A binder to this site on a thioredoxin family protein from Alcaligenaceae faces two kinds of chemistry at once. Aromatic and aliphatic side chains offer surface to bury, but they lie among carboxylates, which are costly to take out of water without a polar partner.

The target sequence is MLIQNPSHHASTIANKLHDPDVWLVACYCAQWCGTCKEYFDAFKELSHRFPKHLFVWVDIEDDPELLDDIDIENFPTLLIQIEGKNHFFGTMLPYISHLERILQSIRPTDPARPDGPAAFTRLIQQA

The starting binder, an antibody Fv, is VH: EVKLQESGPSLVKPSQTLSLTCSVTGDSIENMMLSWIRQFPGNRLEYMGFVDSLGRASYNPSLKSRISITRDTSKNQYYLDLNSVTTEDTAVYYCANAMGKYWGQGTTVTVSS VL: DIELTQSPATLSVTPGNSVSISCRASQSLEGFSRRGSIFWYQQKSHESPRLLIKYRKILASGIPSRFSGSGSGTDFTLSINSVETEDLAVYFCQQRHKSLVTFGGGTKLEIK

Here is the predicted structure of the unmutated complex.
Amino acid sequence: MLIQNPSHHASTIANKLHDPDVWLVACYCAQWCGTCKEYFDAFKELSHRFPKHLFVWVDIEDDPELLDDIDIENFPTLLIQIEGKNHFFGTMLPYISHLERILQSIRPTDPARPDGPAAFTRLIQQA
Amino acid sequence: EVKLQESGPSLVKPSQTLSLTCSVTGDSIENMMLSWIRQFPGNRLEYMGFVDSLGRASYNPSLKSRISITRDTSKNQYYLDLNSVTTEDTAVYYCANAMGKYWGQGTTVTVSS
Amino acid sequence: DIELTQSPATLSVTPGNSVSISCRASQSLEGFSRRGSIFWYQQKSHESPRLLIKYRKILASGIPSRFSGSGSGTDFTLSINSVETEDLAVYFCQQRHKSLVTFGGGTKLEIK
């Protein structure tokens, strides 16, 4: 499932992420970046291959509050949260196979990462 | 900490090519986005061009026929070439990351006979 | 191309007072994002520009809370609450959507 304009879908996002088996897969990008336009199509296609998970496209110019207090300097920047805890946060080259490989390698029992934004459900409630 | 530093000649003759280097330390440029910006006498800022994370450049249309922006990821450097310069190209030249958080010190280039 | 017009060109202020700097776009920025993307920079004498405000209203890292940004559409404002002497600088707005990044002409803030 892919959501654009996440600030308009806060209750849908919260309901989906209530299930601990549903992972958040968020991509931070900007409309003015040509790389982002190309990556969006691949990101959308990938979301169909992981129908259990919630994919969210965040345009940083529309929803800057969803960055928390983090500086995002390069695109695409990916966030994967499981039960509100960060399991991946970082910039990657715009090759969708890299994101797919990460999604296939993460184990929900892996230690959460100490860096990155707060739980997405918290940020979207405050937006 | 990411640092940007411009280098190149301070004096270029009319009709020649202005060639500048932006050296990056503190991180790899492999997936970085970078801009070149110049500041004319009198403070006016002009965006010259942008290089995306794949190394693809886009240019200010007013410069498109004379400008080239490239990079070398093995040297962690970006390059600006501006052909056929005139005295109107006299400016301080900056490199900056695309989001504007990091700027070089700027390098002053004078175009004069 | 989107032209940015800043006003006033020069401001003179006593420390402790508040000021506002206007940036007007030649067309609405809402066509590219919901409210438009304006960045604000401070440039002190003999220095490179310093990012103050991102995405219309978000303070850049390390920027004092006396700086704030607001606006939408064509009209954007940088506000400085309780100006301090170190705020002596030229301030620029920037937009970066669609085809060409452009800057405002700058506003010089002078301290009395």

All structures and effects on binding described here come from computational prediction, not from experiment. Numbering is sequential along each chain, with H: and L: marking the binder's heavy and light chains and target residues left unprefixed.

With H:N31P + H:M33P in place, the binder is predicted to underperform the starting design, our initial reference. In CDR-H1, H:Asn31 lies against Thr91 and Leu93, while H:Met33 touches Asn74 and Phe75. The prolines keep a backbone hydrogen bond to Asn74, now from H:Pro31, but abandon the other three residues. Lost packing or a more constrained backbone could be responsible.

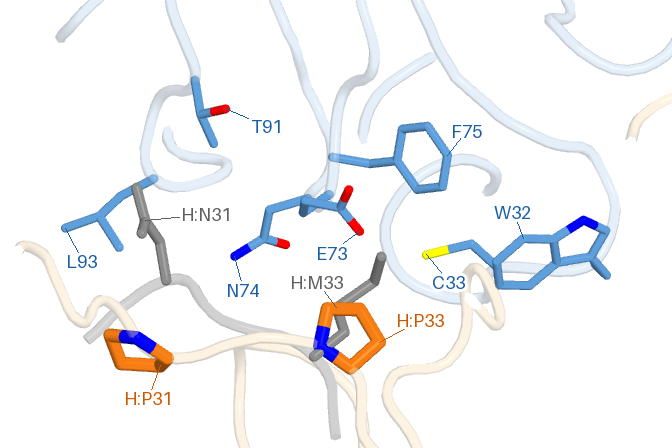
H:N31P + H:M33P near Asn74, Phe75, Thr91 and Leu93, with old side chains gray, new ones orange and target residues blue. Here and below, any dashes link polar atoms that lie close in one sampled model; the description keeps to bonds found in a majority of the models.

Due to H:S53E + L:R34F, the modelled interaction is undermined. H:Glu53 in CDR-H2 gains contact with Thr35, but in CDR-L1 the phenylalanine replaces neither the hydrogen bonds from L:Arg34 to Asp62 nor its salt bridge to Asp63. Leaving those acids without their partner is a likely cost, and the reference stays.

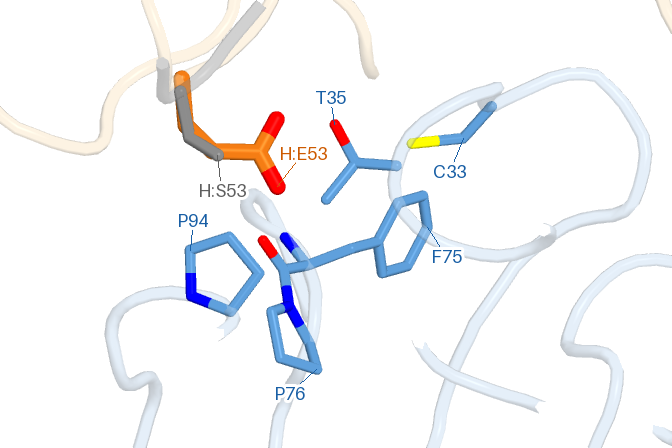
H:S53E beside Thr35, Phe75 and Pro94.

The binder with L:F32T + L:V101L is predicted to outbind the reference. L:Phe32 in CDR-L1 only grazes Gln31, whereas the small, polar threonine settles against Asn5 and hydrogen-bonds to Asp62. L:Arg96 gains a salt bridge to Glu61, although L:Arg34 loses its own to Asp63. L:Leu101 in CDR-L3 makes no consistent contact here, so threonine offers the more visible explanation, but the two effects are not separated. Both changes carry forward.

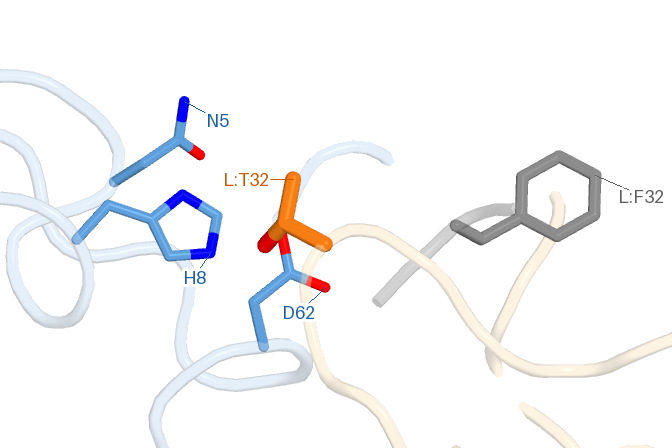
L:F32T near Asn5, His8 and Asp62, with the previous binder superimposed on the new pose.

If H:L34G + H:R56K were made, binding would probably be improved, so this variant becomes the reference. Lysine in CDR-H2 preserves the salt bridge to Glu38 but drops arginine's hydrogen bond to Thr35. H:Gly34, like the leucine before it, stays off the target. It may let CDR-H1 resettle, since H:Met33 now reaches Trp32 and the backbone hydrogen bond to Asn74 passes to H:Glu30.

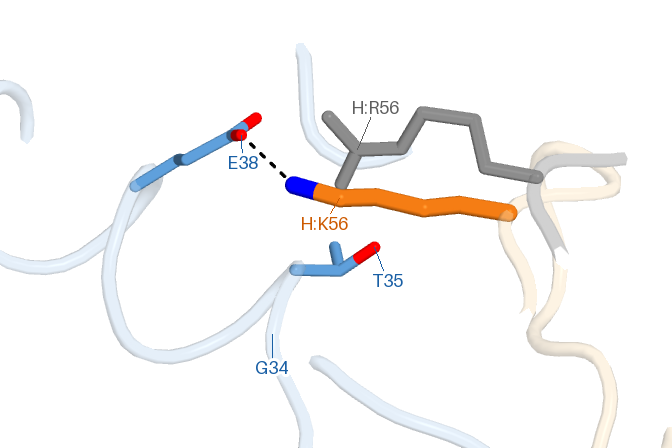
H:R56K beside Thr35 and Glu38.

With H:N31S + L:S37Y in place, the binder is expected to fall behind the reference. H:Ser31 is as marginal a contact as the asparagine has become. In CDR-L1, tyrosine trades the hydrogen bond from L:Ser37 to the Glu61 backbone for packing and a bond to Asp62. Its bulk may shift the fit, as L:Thr32 leaves Asn5 and heavy-chain hydrogen bonds to Asn74 and Phe75 disappear.

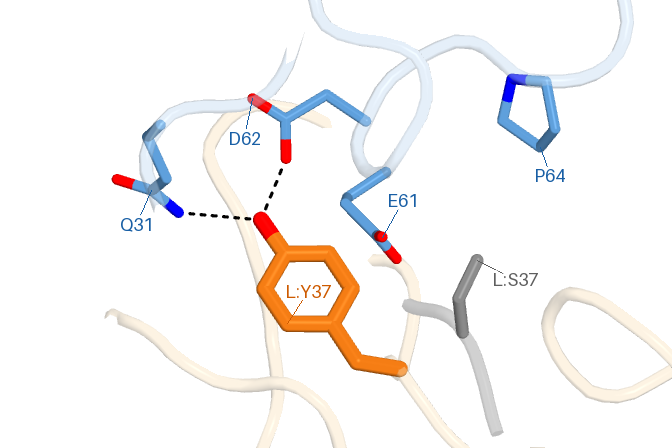
L:S37Y near Gln31, Glu61 and Asp62.

L:T32I + L:S37N weakens the predicted interaction. Asparagine preserves the bond to the Glu61 backbone, and isoleucine still rests on Asn5, but the backbone hydrogen bond that L:Thr32 makes to His8 is gone. H:Ala98 also loses Trp32. Small hydroxyl-bearing residues may fit this polar edge better, and the reference keeps them.

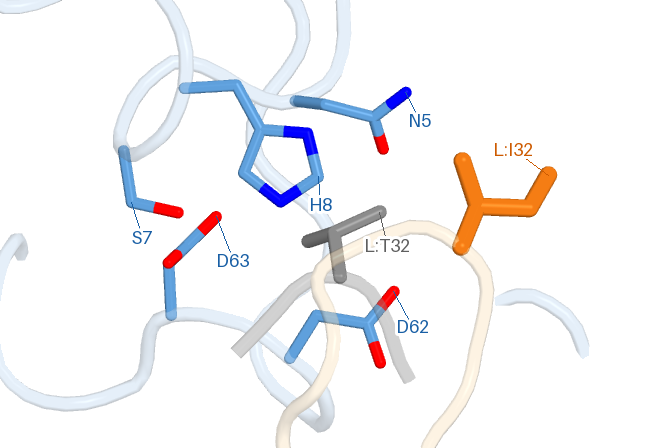
L:T32I beside Asn5, His8 and Asp62.

The binder with L:F39S + L:R56K is computed to underperform the reference. L:Phe39 in CDR-L1 and L:Arg56 in CDR-L2 merely brush Glu61 and Glu65, respectively, and their replacements make no lasting contact. The cost may be indirect: despite some new contacts elsewhere, the hydrogen bonds to Asn74 and Phe75 and the packing against Asn5 are again lost.

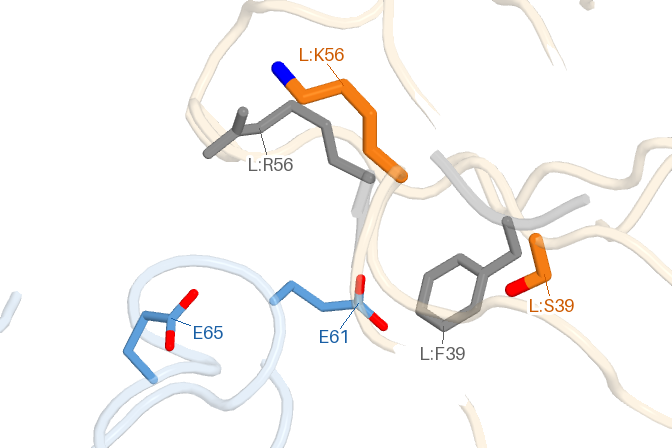
L:F39S + L:R56K with Glu61 and Glu65.

Making H:N31Y + L:L100H would probably improve binding. Where H:Asn31 skims Glu73 and Asn74, tyrosine lies across Thr91, Met92 and Leu93, a largely nonpolar stretch that plausibly suits a broad ring. H:Lys101 also closes against Asp71 and Glu73, while L:His100 in CDR-L3 stays clear of the target, as leucine does. The bonds to Asn74 and Pha75 vanish here too, so their loss alone cannot explain the earlier setbacks. Both changes are kept.

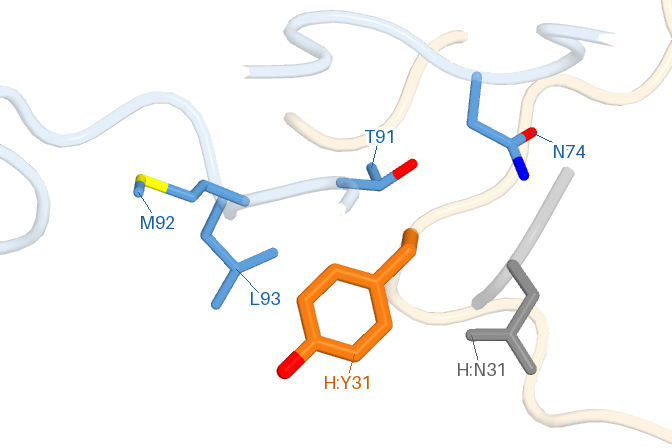
H:N31Y beside Thr91, Met92 and Leu93.

With H:M33L + L:R96H + L:S99F in place, the binder is predicted to outperform the reference. Leucine retains methionine's contacts with Trp32 and Phe75, perhaps with less flexibility to surrender on binding. In CDR-L3, histidine replaces the salt bridge to Glu61 with a hydrogen bond, and L:Phe99, like serine, hardly reaches Trp32. Elsewhere H:Phe50 gains Cys33, L:Ile58 gains Pro64 and L:Lys57 pairs with Glu65, though L:Lys54 loses Asp69. No single change can be credited, and all three enter the reference.

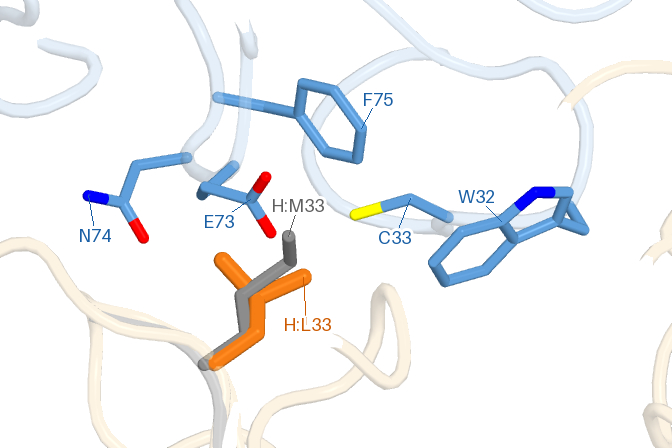
H:M33L near Trp32, Asn74 and Phe75.

Due to H:M32L + H:F50W, the computed interaction is undermined. H:Leu32 remains at the fringe of Asn74, and tryptophan in CDR-H2 meets Trp32 and Cys33 just as phenylalanine does. H:Leu33 even gains a backbone hydrogen bond to Asn74, so the contacts do not explain the decline.

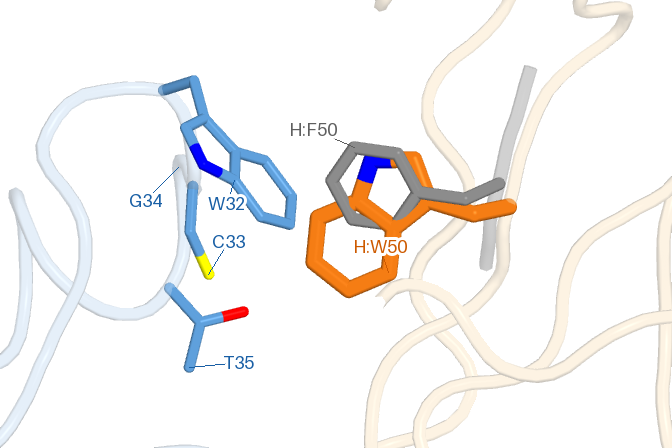
H:F50W beside Trp32 and Cys33.

The binder with L:T32S + L:S37R is expected to trail the reference. Serine keeps threonine's bonds to Asn5 and His8 and adds Asp62. Arginine exchanges the hydrogen bond to Glu61 for one to Gln31 and salt bridges to Asp59 and Asp62. However, H:Phe50 loses Cys33 and L:Lys57 loses Glu65. The added polar contacts may not repay the cost of desolvating and accommodating a long, charged side chain.

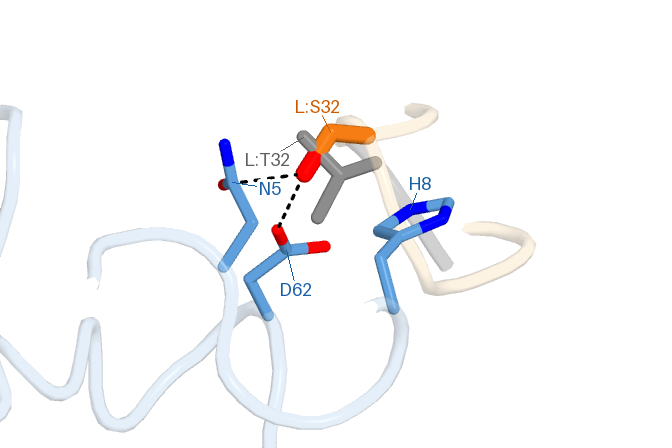
L:T32S near Asn5, His8 and Asp62.

If L:Y55F + L:L101Y were made, binding would probably be severely compromised. L:Tyr55 in CDR-L2 spans Ile60, Glu61, Pro64 and Leu67, and without its hydroxyl the ring keeps only the first two. L:Leu101 by now touches Trp32, and tyrosine there adds a hydrogen bond to that residue's backbone. Yet H:Phe50 loses Trp32 and Cys33, and H:Leu33 loses Phe75. The larger ring may crowd the heavy chain off this hydrophobic patch, although either change could contribute.

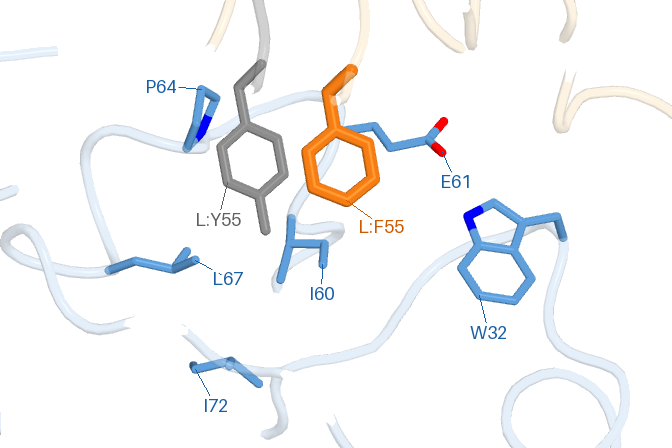
L:Y55F among Ile60, Glu61, Pro64 and Leu67.

With H:D52N + L:I58F + L:H96Y in place, predicted binding falls far below the reference. Asparagine in CDR-H2 loses the hydrogen bond from H:Asp52 to Thr35, and L:Tyr96 lies against Trp32 and Glu61 without histidine's bond to the latter. L:Phe58 in CDR-L2 keeps Pro64 and adds Glu65, while L:Tyr55 slips off Glu61. Extra aromatic packing seems a poor substitute for these directional bonds.

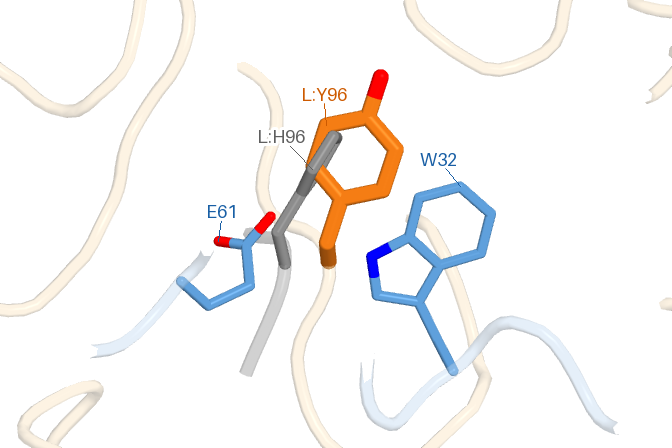
L:H96Y beside Trp32 and Glu61.

H:Y31H + H:L33T undermines the modelled interaction. Histidine retains Thr91 but not Met92 or Leu93, and threonine gives up leucine's contacts with Trp32 and Phe75. CDR-H2 gains contacts with Thr35, but H:Leu54 loses Tyr95 and H:Phe50 loses Cys33. Both replacements are smaller and more polar, which probably leaves too much hydrophobic surface uncovered.

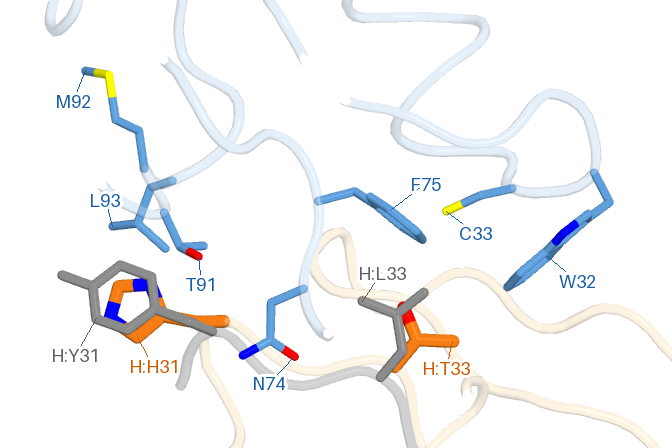
H:Y31H + H:L33T with Trp32, Phe75, Thr91, Met92 and Leu93.

The binder with H:S53N + H:K101D is predicted to underperform the reference. Asparagine turns serine's glancing contacts into a hydrogen bond to the Phe75 backbone and packing against Leu93 and Pro94. In CDR-H3, however, aspartate removes the salt bridge from H:Lys101 to Asp71 and puts negative charge beside Asp71 and Glu73. H:Asn97 also loses its bond to Glu73, and L:Lys57 its pairing with Glu65. Repulsion plausibly outweighs whatever the asparagine offers.

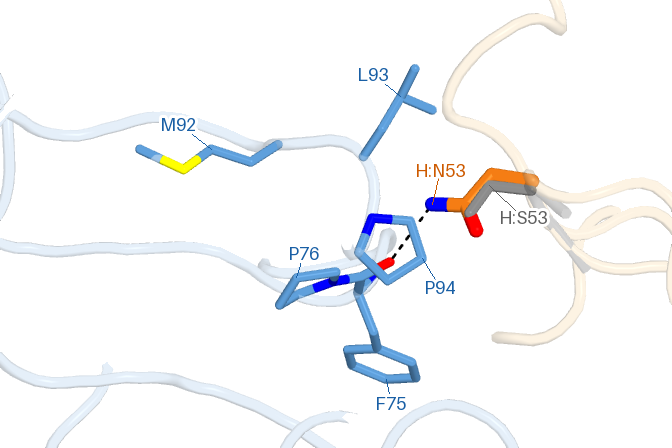
H:S53N near Phe75, Leu93 and Pro94.

The best design therefore carries H:N31Y + H:M33L + H:L34G + H:R56K + L:F32T + L:R96H + L:S99F + L:L100H + L:V101L. It is predicted to bind far better than the starting Fv, and its interface is modelled with confidence.

Its sequence is VH: EVKLQESGPSLVKPSQTLSLTCSVTGDSIEYMLGSWIRQFPGNRLEYMGFVDSLGKASYNPSLKSRISITRDTSKNQYYLDLNSVTTEDTAVYYCANAMGKYWGQGTTVTVSS VL: DIELTQSPATLSVTPGNSVSISCRASQSLEGTSRRGSIFWYQQKSHESPRLLIKYRKILASGIPSRFSGSGSGTDFTLSINSVETEDLAVYFCQQHHKFHLTFGGGTKLEIK

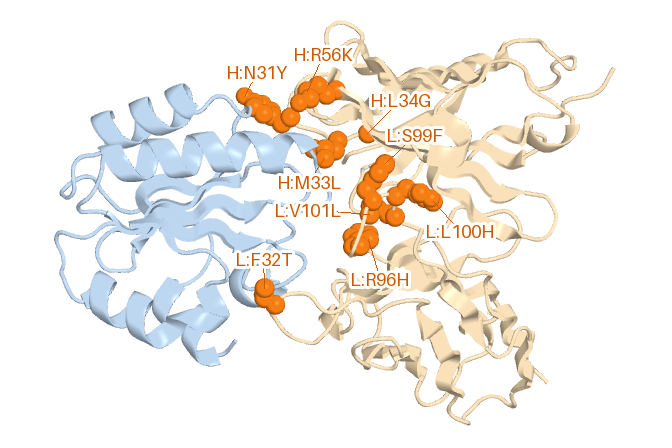
The whole final complex, with the target pale blue, the binder pale orange and side chains that differ from the start as orange spheres.

For this target, the predictions favor nonpolar coverage surrounded by well-placed polar partners, although each preference is inferred from changes made in groups. H:Leu33, H:Phe50, H:Met99 and L:Leu101 together cover the patch around Trp32 and Phe75. A broad ring at H:Tyr31 suits Thr91 through Leu93, H:Leu54 covers Pro94 and Tyr95, and L:Tyr55 spans Ile60, Pro64 and Leu67. The acids are met by lysines: H:Lys56 at Glu38, H:Lys101 and L:Lys54 at Asp71, and L:Lys57 at Glu65. Compact hydrogen-bonding residues complete the fit, with H:Asp52 at Thr35, H:Asn97 at Glu73, L:Thr32 at Asn5 and His8, and L:Ser37 and L:His96 at Glu61.

The predictions disfavor prolines or small polar residues in place of H:Tyr31 and H:Leu33, larger residues at L:Ser37, and negative charge facing Asp71 and Glu73. They also argue against adding aromatic bulk where it costs an existing hydrogen bond or disturbs the packing around Trp32 and Phe75.